# Substitutions in a nanobody against a halobacterial output domain

The target was a halobacterial output domain-containing protein from Halobacteria, with the sequence: MPESPHDRSNAGPQAYRTDGYSMISTRVVLVIADETGTEIDALPTLYETINPEALDQLVESATDRAVSVTFEYYNHRITVTGDGEIDVRPV

The starting binder was a nanobody (VHH), with the sequence: QVQLQESGGGLVQAGGSLRLSCAASGRSFSTYNMGWFRQAPGKEREFVATVFSKGGILVYADFVKGRFTLSRDNAKNMVYLQMNSLKPEDTAVYYCGATGGDIYSVLEVDYAYWGQGTQVTVSS

A model of the two together, with the target as the first chain:
């Protein structure tokens, strides 16, 4: 079982969520796959929306600064907080 | 290199609104990430909001809480910060800043270009 709320919200099976080292960009794709019931290889690549490394760098720069990052991916509005929580909402 | 000039500051009562503008001159405005920071007397310059050149990414400091809206107009080389429901604690000099499009950060140290600032004063 994940020990923090953002770990539970971002991952499928417990093996991927319990160690807490998944990059934000990876977690966004997994959350969207889970929310939409879409297999990961059927999703558009995140790169076409934002470079995954850039997203990871941006969220890391926001650590402990009380800021939130918002973008759209696969018809959802994604909000990532500086503490790594991911919220998804249909557009 | 890009040069930045802020405008639209002023004195307003609490609960009021202001629209800040940042005009950019120089090449390739559409490739820069554009942000707003603010500095109250005796304090460090703090992040307010940034819009990134790719992907429509918007970042806001949590103290904004939906009161400010950041937008950009690449055709006019302008960035706007619409500030509503202003509070006395929003009193500061507001600076427009820019990074190259490959730099993704909310940290002041990563912004290479700055305007001279525009004063916002919110009276209670």
């Amino acid at each position: 079982m994940p020990e923090s709320p953002h770990d539970r919200s971002n991952a499928g099976p417990q093996a991927y969520r319990t160690d807490g080292y998944s990059m934000i960009s990876t977690r966004v794709v997994l959350v969207i796959a889970d929310e939409t019931g879409t297999e990961i290889d059927a999703l558009p690549t995140l790169y076409e929306t934002i470079n995954p490394e850039a997203l990871d760098q941006l969220v890391e720069s926001a650590t402990d600064r009380a800021v939130s990052v918002t973008f759209e991916y696969y018809n959802h509005r994604i909000t990532v907080t500086g503490d790594g929580e991911i919220d998804v909402r249909p557009v | 290199q890009v040069q930045l000039q802020e405008s639209g500051g002023g004195l307003v009562q609490a609960g009021g609104s202001l629209r800040l503008s940042c005009a950019a001159s120089g090449r390739s405005f559409s490739t820069y990430n554009m942000g707003w920071f603010r500095q109250a007397p005796g304090k460090e310059r703090e992040f307010v909001a940034t819009v990134f050149s790719k992907g429509g990414i918007l970042v806001y400091a949590d103290f904004v809480k939906g009161r400010f809206t950041l937008s950009r107009d690449n055709a006019k080389n302008m960035v706007y910060l619409q500030m509503n429901s202003l509070k006395p604690e929003d009193t500061a000099v507001y600076y427009c800043g820019a990074t190259g499009g490959d730099i993704y950060s909310v940290l002041e140290v990563d912004y290479a270009y700055w305007g001279q600032g525009t004063q916002v004063t919110v009276s209670s």

The target site combined a helical face, including Ala54, Leu58 and Ser61, with a strand running from Val67 to Phe71 and nearby loops. The binder's CDR2 loop and adjoining framework paired with the strand through backbone hydrogen bonds, while CDR3 lay against the helix. Numbering is sequential along each chain, not by an antibody scheme.

All structures and binding changes were computed, and none was checked by measurement. Each design was compared with the template, the best design up to that point.

## Tyr104 to Val

Replacing Tyr104 in CDR3 with Val gave a far poorer predicted binder. The tyrosine had rested on target Ala54 and Leu58, whereas the variant could not be placed reliably on the target. Valine branches close to the backbone and may have imposed an unsuitable loop shape. The starting design remained the template.

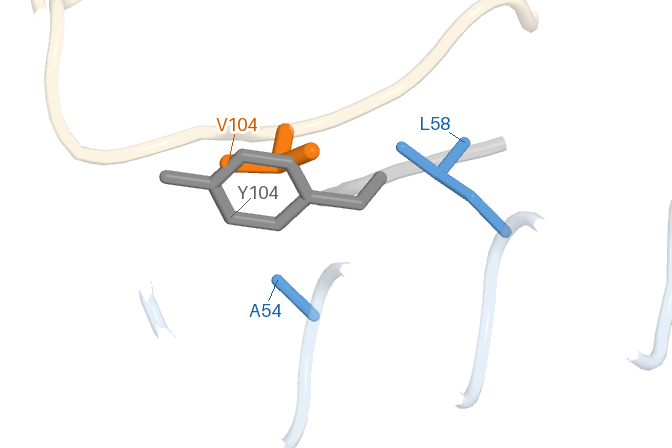
Tyr104 to Val is shown with the old side chain in gray, the new one in orange, and target Ala54 and Leu58 in blue. The close-ups each come from a single predicted structure, whose polar contacts are dashed; the text goes by what most predictions agree on, which may be fewer bonds.

## Ile57 to Glu

The CDR2 substitution Ile57 to Glu ranked far worse and was discarded. Isoleucine had made a hydrophobic contact with target Ile50, and no dependable binding mode emerged with glutamate. Burying a charge against this nonpolar patch was probably costly.

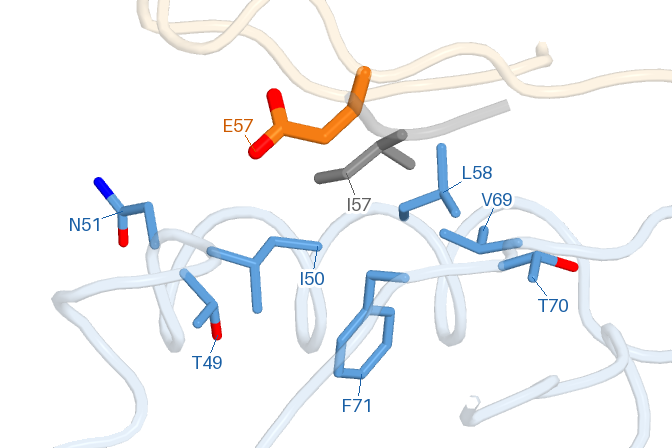
Ile57 to Glu is shown with target residues including Ile50, Val69 and Phe71.

## Ile103 to Val and Tyr104 to Gln

Combining Ile103 to Val with Tyr104 to Gln in CDR3 gave a better predicted binder, which became the template. Neither residue at position 103 engaged the target consistently, and Gln104 only grazed the surface around target Ala54 and Leu58. Binder Val106 replaced Val59 in contacting target Leu58, while binder Asp62 lost its contact with target Val67 and its hydrogen bond to Ser68. An aromatic ring at 104 was evidently dispensable, but the contacts did not explain the gain, and neither substitution could be credited alone.

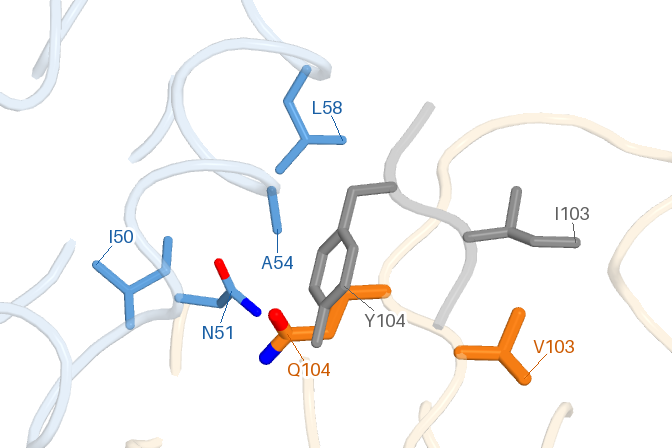
Ile103 to Val and Tyr104 to Gln are shown with target Ile50, Asn51, Ala54 and Leu58.

## Phe52 to Pro and Gly55 to Tyr

Together, Phe52 to Pro and Gly55 to Tyr in CDR2 were predicted to be strongly deleterious and were not kept. Phe52 had leaned on target Leu58, and Gly55 had skimmed target Thr49. The variant's position on the target was uncertain. Proline may have distorted the backbone, or tyrosine may have crowded the turn.

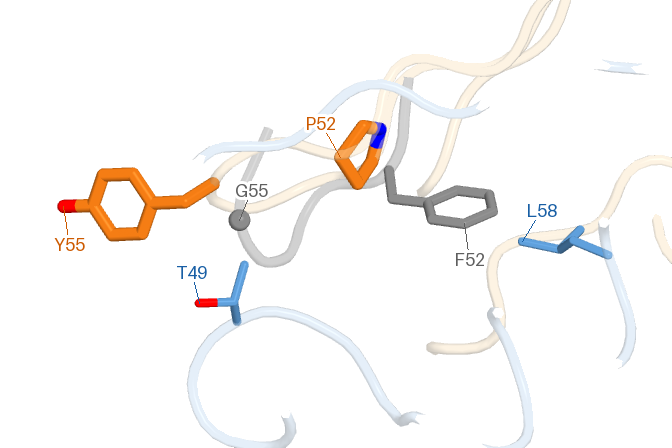
Phe52 to Pro and Gly55 to Tyr are overlaid on the earlier pose, with target Thr49 and Leu58.

## Leu58 to Ile

Changing the binder's own Leu58, in CDR2, to Ile ranked worse, so leucine stayed. The backbone hydrogen bond to target Thr70 persisted, and binder Leu107 gained a contact with target Arg65. These contacts offered no reason for the decline.

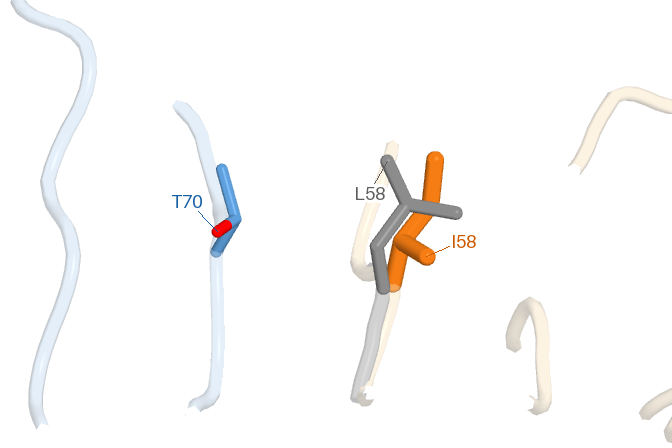
Binder Leu58 to Ile is shown beside target Thr70.

## Ser105 to Thr

Ser105 to Thr in CDR3 was predicted to be neutral and was not adopted. Both residues only brushed target Leu58, so the added methyl group apparently had little to engage.

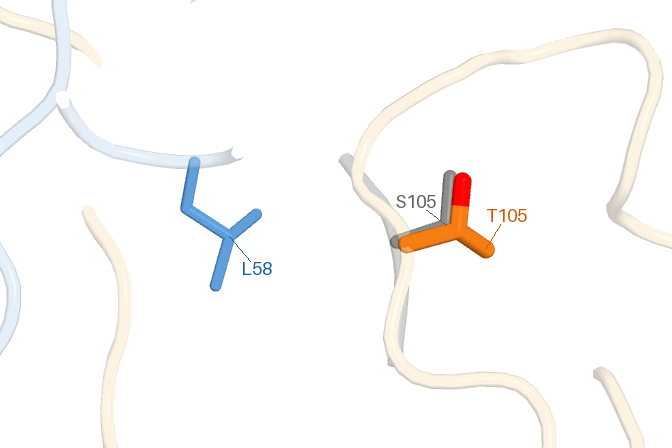
Ser105 to Thr is shown beside target Leu58.

## Gly56 to Ala

With Gly56 to Ala in CDR2, the design was expected to be a weaker binder. Glycine had lightly touched target Thr70, and alanine extended this marginal contact to Phe71 and Glu72. Binder Asp62 also regained target Val67. The penalty may therefore have come from restricting the backbone rather than from the contacts. The template kept glycine.

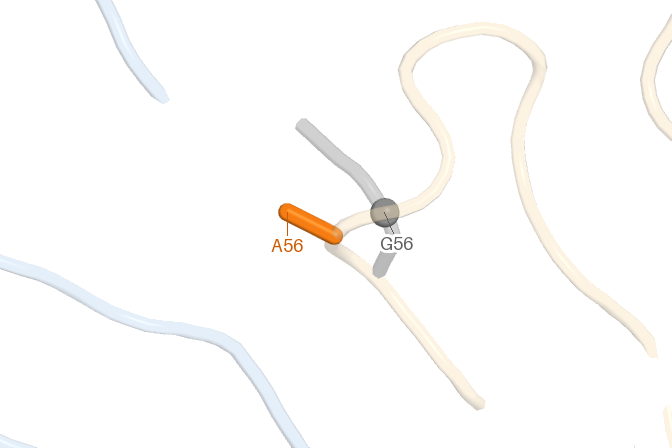
Gly56 to Ala is shown with no target residue close enough to be drawn.

## Gln104 to Gly and Leu107 to Glu

The design carrying Gln104 to Gly and Leu107 to Glu in CDR3 was predicted to bind better and became the template. Where glutamine had hardly met the helix, the Gly104 backbone formed hydrogen bonds to target Gln57 and the backbone of target Leu58. Leu107 had lacked a stable partner in the previous template, whereas Glu107 lay against target Ser61 and formed a salt bridge with Arg65.

CDR2 contacts also shifted. Binder Phe52 gained target Ile50 and Ala54, and binder Lys54 settled against target Tyr47. Binder Leu58 lost its backbone bond to target Thr70, and binder Val59 lost target Val67. A closer backbone approach and charge pairing were both plausible benefits, but this design did not separate them.

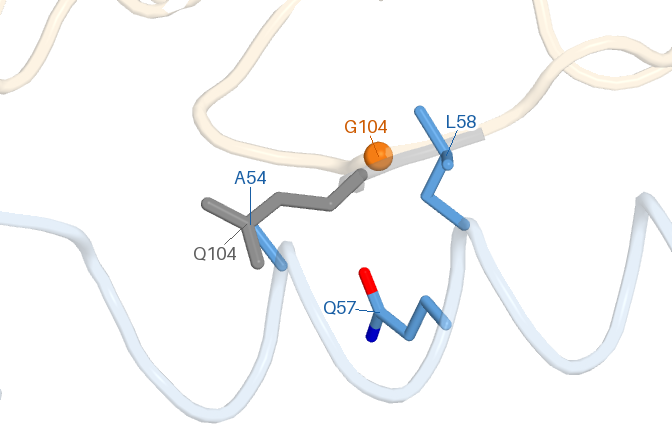
Gln104 to Gly is shown with target Ala54, Gln57 and Leu58, with the old binder overlaid on the new pose.

## Phe52 to Leu

Phe52 to Leu in CDR2 ranked about the same, leaving the template unchanged. Leucine kept target Ala54 and Leu58 but lost Ile50. Binder Lys54 shifted its packing from target Tyr47 to Thr49, binder Gly55 gained a backbone bond to that threonine, and binder Ile57 reached target Leu55. Binder Val106 lost target Leu58 and Ala62. The gains and losses appeared to cancel.

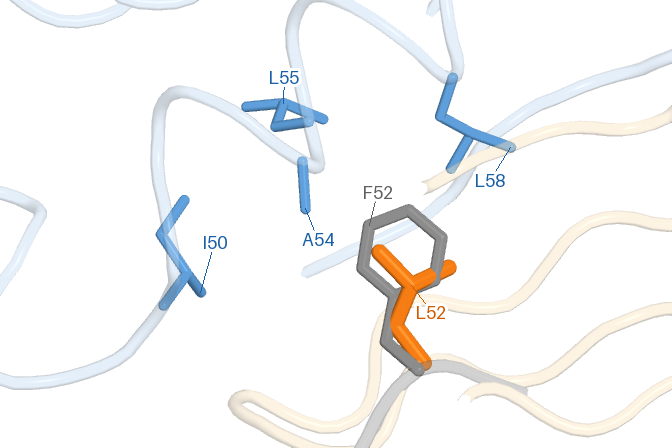
Phe52 to Leu is shown with target Ile50, Ala54, Leu55 and Leu58.

## Gly104 to Ser

Substituting Ser for Gly104 in CDR3 was predicted to be deleterious, and glycine was retained. The backbone hydrogen bonds to target Gln57 and Leu58 gave way to faint contact with Ala54 and Leu58, and the CDR2 shifts that had accompanied glycine were reversed. This single substitution supported a role for Gly104 itself: even a small side chain seemed to hinder the close approach to the helix.

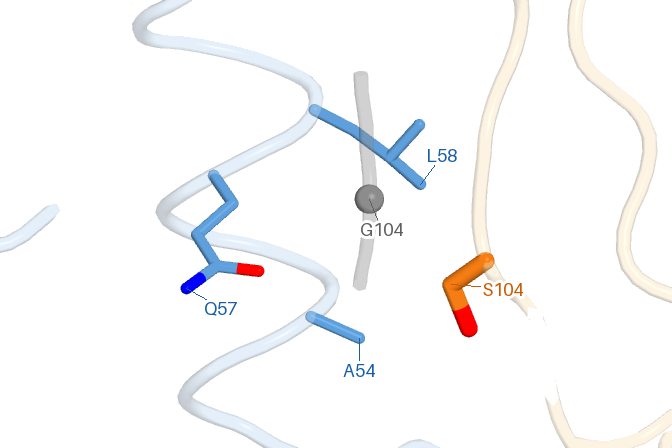
Gly104 to Ser is shown with target Ala54, Gln57 and Leu58.

## Asp102 to Leu and Glu107 to Thr

Pairing Asp102 to Leu with Glu107 to Thr in CDR3 produced a far poorer predicted binder, which was set aside. Asp102 had touched and hydrogen-bonded to target Asn51, while leucine found no lasting partner. Thr107 offered target Arg65 a hydrogen bond in place of the salt bridge, and the CDR2 contacts reverted as they had with Ser104. Losing either carboxylate could have contributed.

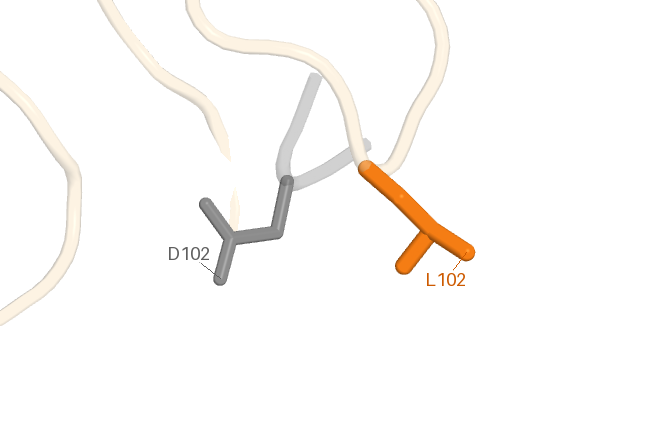
Asp102 to Leu is shown with the old binder overlaid on the new pose and no target residue close enough to be drawn.

## Phe52 to Ser and Lys54 to Tyr

The CDR2 pair Phe52 to Ser and Lys54 to Tyr ranked far worse and was dropped. Phe52 had covered target Ile50, Ala54 and Leu58. Lys54 had lain along target Tyr47, Glu48 and Ile50, hydrogen-bonding to the Tyr47 backbone. No reliable complex was obtained for the variant, perhaps because serine left a hydrophobic patch uncovered or because tyrosine could not mimic the flexible lysine.

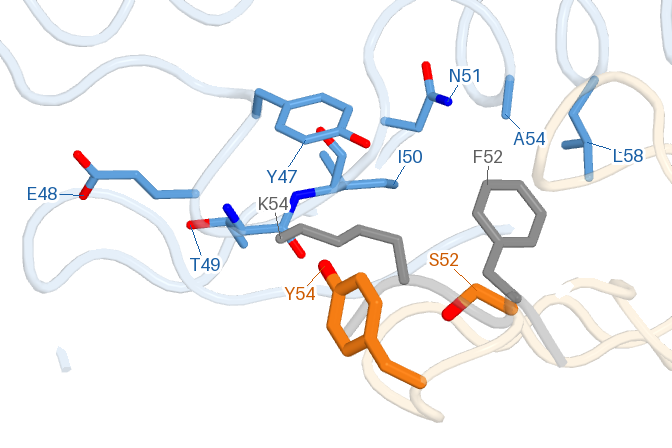
Phe52 to Ser and Lys54 to Tyr are overlaid on the earlier pose, with target residues including Tyr47, Ile50, Ala54 and Leu58.

## Ile57 to Phe and Val106 to Thr

With Ile57 to Phe in CDR2 and Val106 to Thr in CDR3, the design was expected to be a much weaker binder, and the template stood. Ile57 had fitted against target Ile50 and Phe71. Val106 had sat on target Leu58, Ser61 and Ala62, with a backbone hydrogen bond to Ser61. The variant had no well-defined placement. Excess bulk at 57 or a hydroxyl on a largely nonpolar surface at 106 may have been responsible.

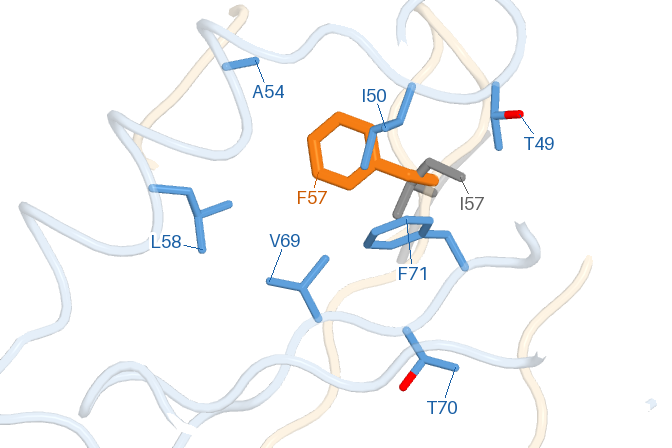
Ile57 to Phe is shown with target residues including Ile50, Val69 and Phe71.

## Ile57 to Val

Shortening Ile57 to Val in CDR2 was predicted to be beneficial, and this design became the template. Valine preserved the contacts with target Ile50 and Phe71. Hydrogen bonds returned between binder Leu58 and target Thr70, and between binder Asp62 and target Ser68. In exchange, binder Phe52, Lys54 and Glu107 lost packing against target Ile50, Tyr47 and Ser61, respectively. The smaller side chain may have let the strands pair more closely while still covering the nonpolar patch.

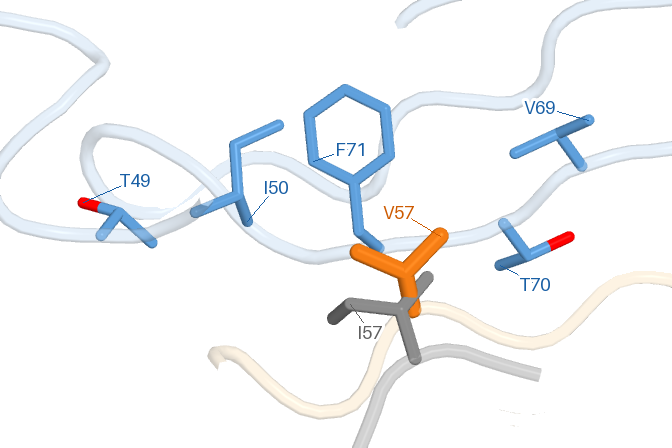
Ile57 to Val is shown with target Thr49, Ile50, Val69, Thr70 and Phe71.

## Phe52 to Met

The design with Phe52 to Met in CDR2 was predicted to bind worse and was not carried forward. Both side chains met target Ala54, Leu55 and Leu58, so the contacts left the difference unexplained. Methionine is more flexible than phenylalanine or leucine and may have cost more to hold in place.

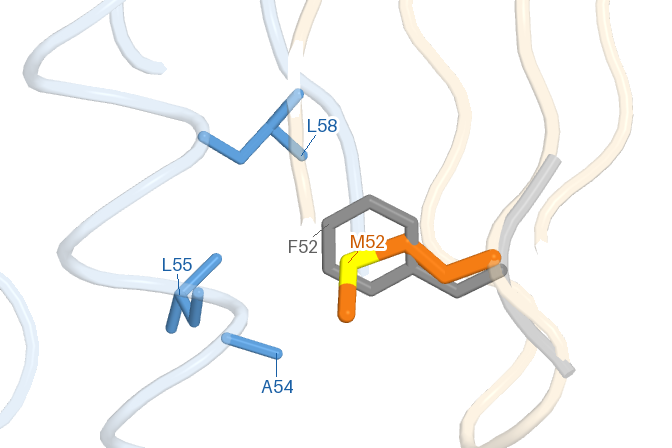
Phe52 to Met is shown with target Ala54, Leu55 and Leu58.

## Gly55 to Asp and Leu58 to Arg

Introducing Gly55 to Asp and Leu58 to Arg into CDR2 gave a design that ranked far worse, and neither was kept. Gly55 had just reached target Thr49, Ile50 and Phe71, and binder Leu58 had paired with the backbone of target Thr70. The variant could not be positioned with confidence. Either charged residue might have disturbed the turn or the adjoining strand.

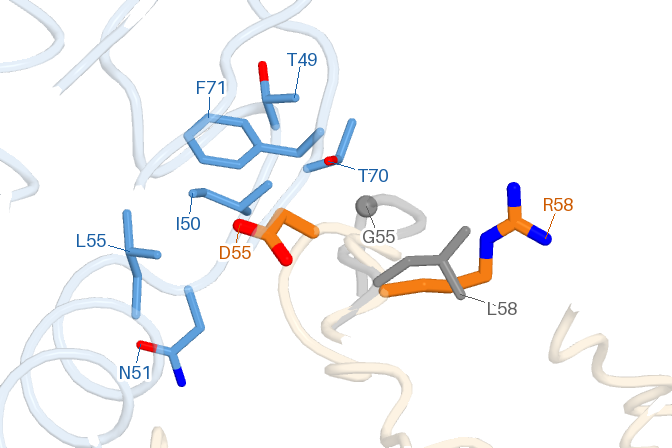
Gly55 to Asp and Leu58 to Arg are overlaid on the earlier pose, with target residues including Thr49, Ile50, Thr70 and Phe71.

## The final design and what the predictions favored

The best design carried Ile57 to Val, Ile103 to Val, Tyr104 to Gly and Leu107 to Glu. It ranked far better than the start, and its interface was predicted with confidence.

Its sequence was: QVQLQESGGGLVQAGGSLRLSCAASGRSFSTYNMGWFRQAPGKEREFVATVFSKGGVLVYADFVKGRFTLSRDNAKNMVYLQMNSLKPEDTAVYYCGATGGDVGSVEEVDYAYWGQGTQVTVSS

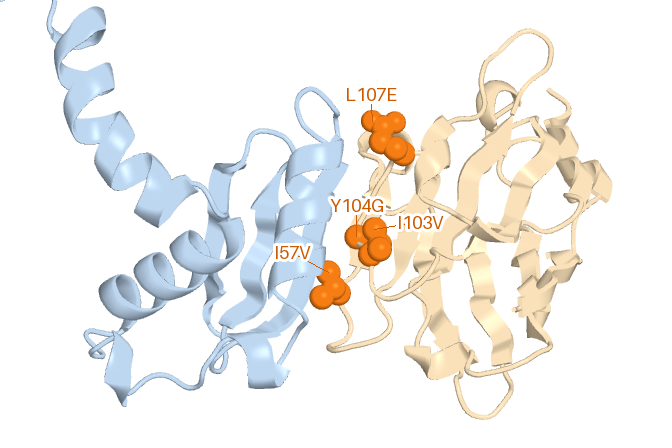
The final complex is shown with the target in pale blue, the binder in pale orange and the side chains that differ from the start as orange spheres.

Along the target strand, the predictions favored backbone pairing of binder Leu58, Tyr60 and Asp62 with target Thr70, Ser68 and Ala66, flanked by hydrophobic binder Phe47 and Val59. Binder position 57 was best served by a compact nonpolar valine against target Ile50 and Phe71. At binder position 52, phenylalanine or leucine suited the helical patch around target Ala54 and Leu58.

In CDR3, the predictions favored glycine at 104 for backbone bonding to the helix, with nonpolar Val106 beside it. Polar contacts completed the best design: binder Lys54 with the target Tyr47 backbone, binder Asp102 with target Asn51, and binder Glu107 with target Arg65. Binder positions 54, 102, 103, 106 and 107 were changed only in pairs, so their individual importance remained uncertain.

The predictions disfavored glutamate at binder position 57, valine or serine at 104, methionine at 52, alanine at 56 and isoleucine at 58. Paired substitutions also suggested, less firmly, avoiding bulk at 57, proline or serine at 52, replacement of Gly55, and removal of the acidic side chains at 102 and 107.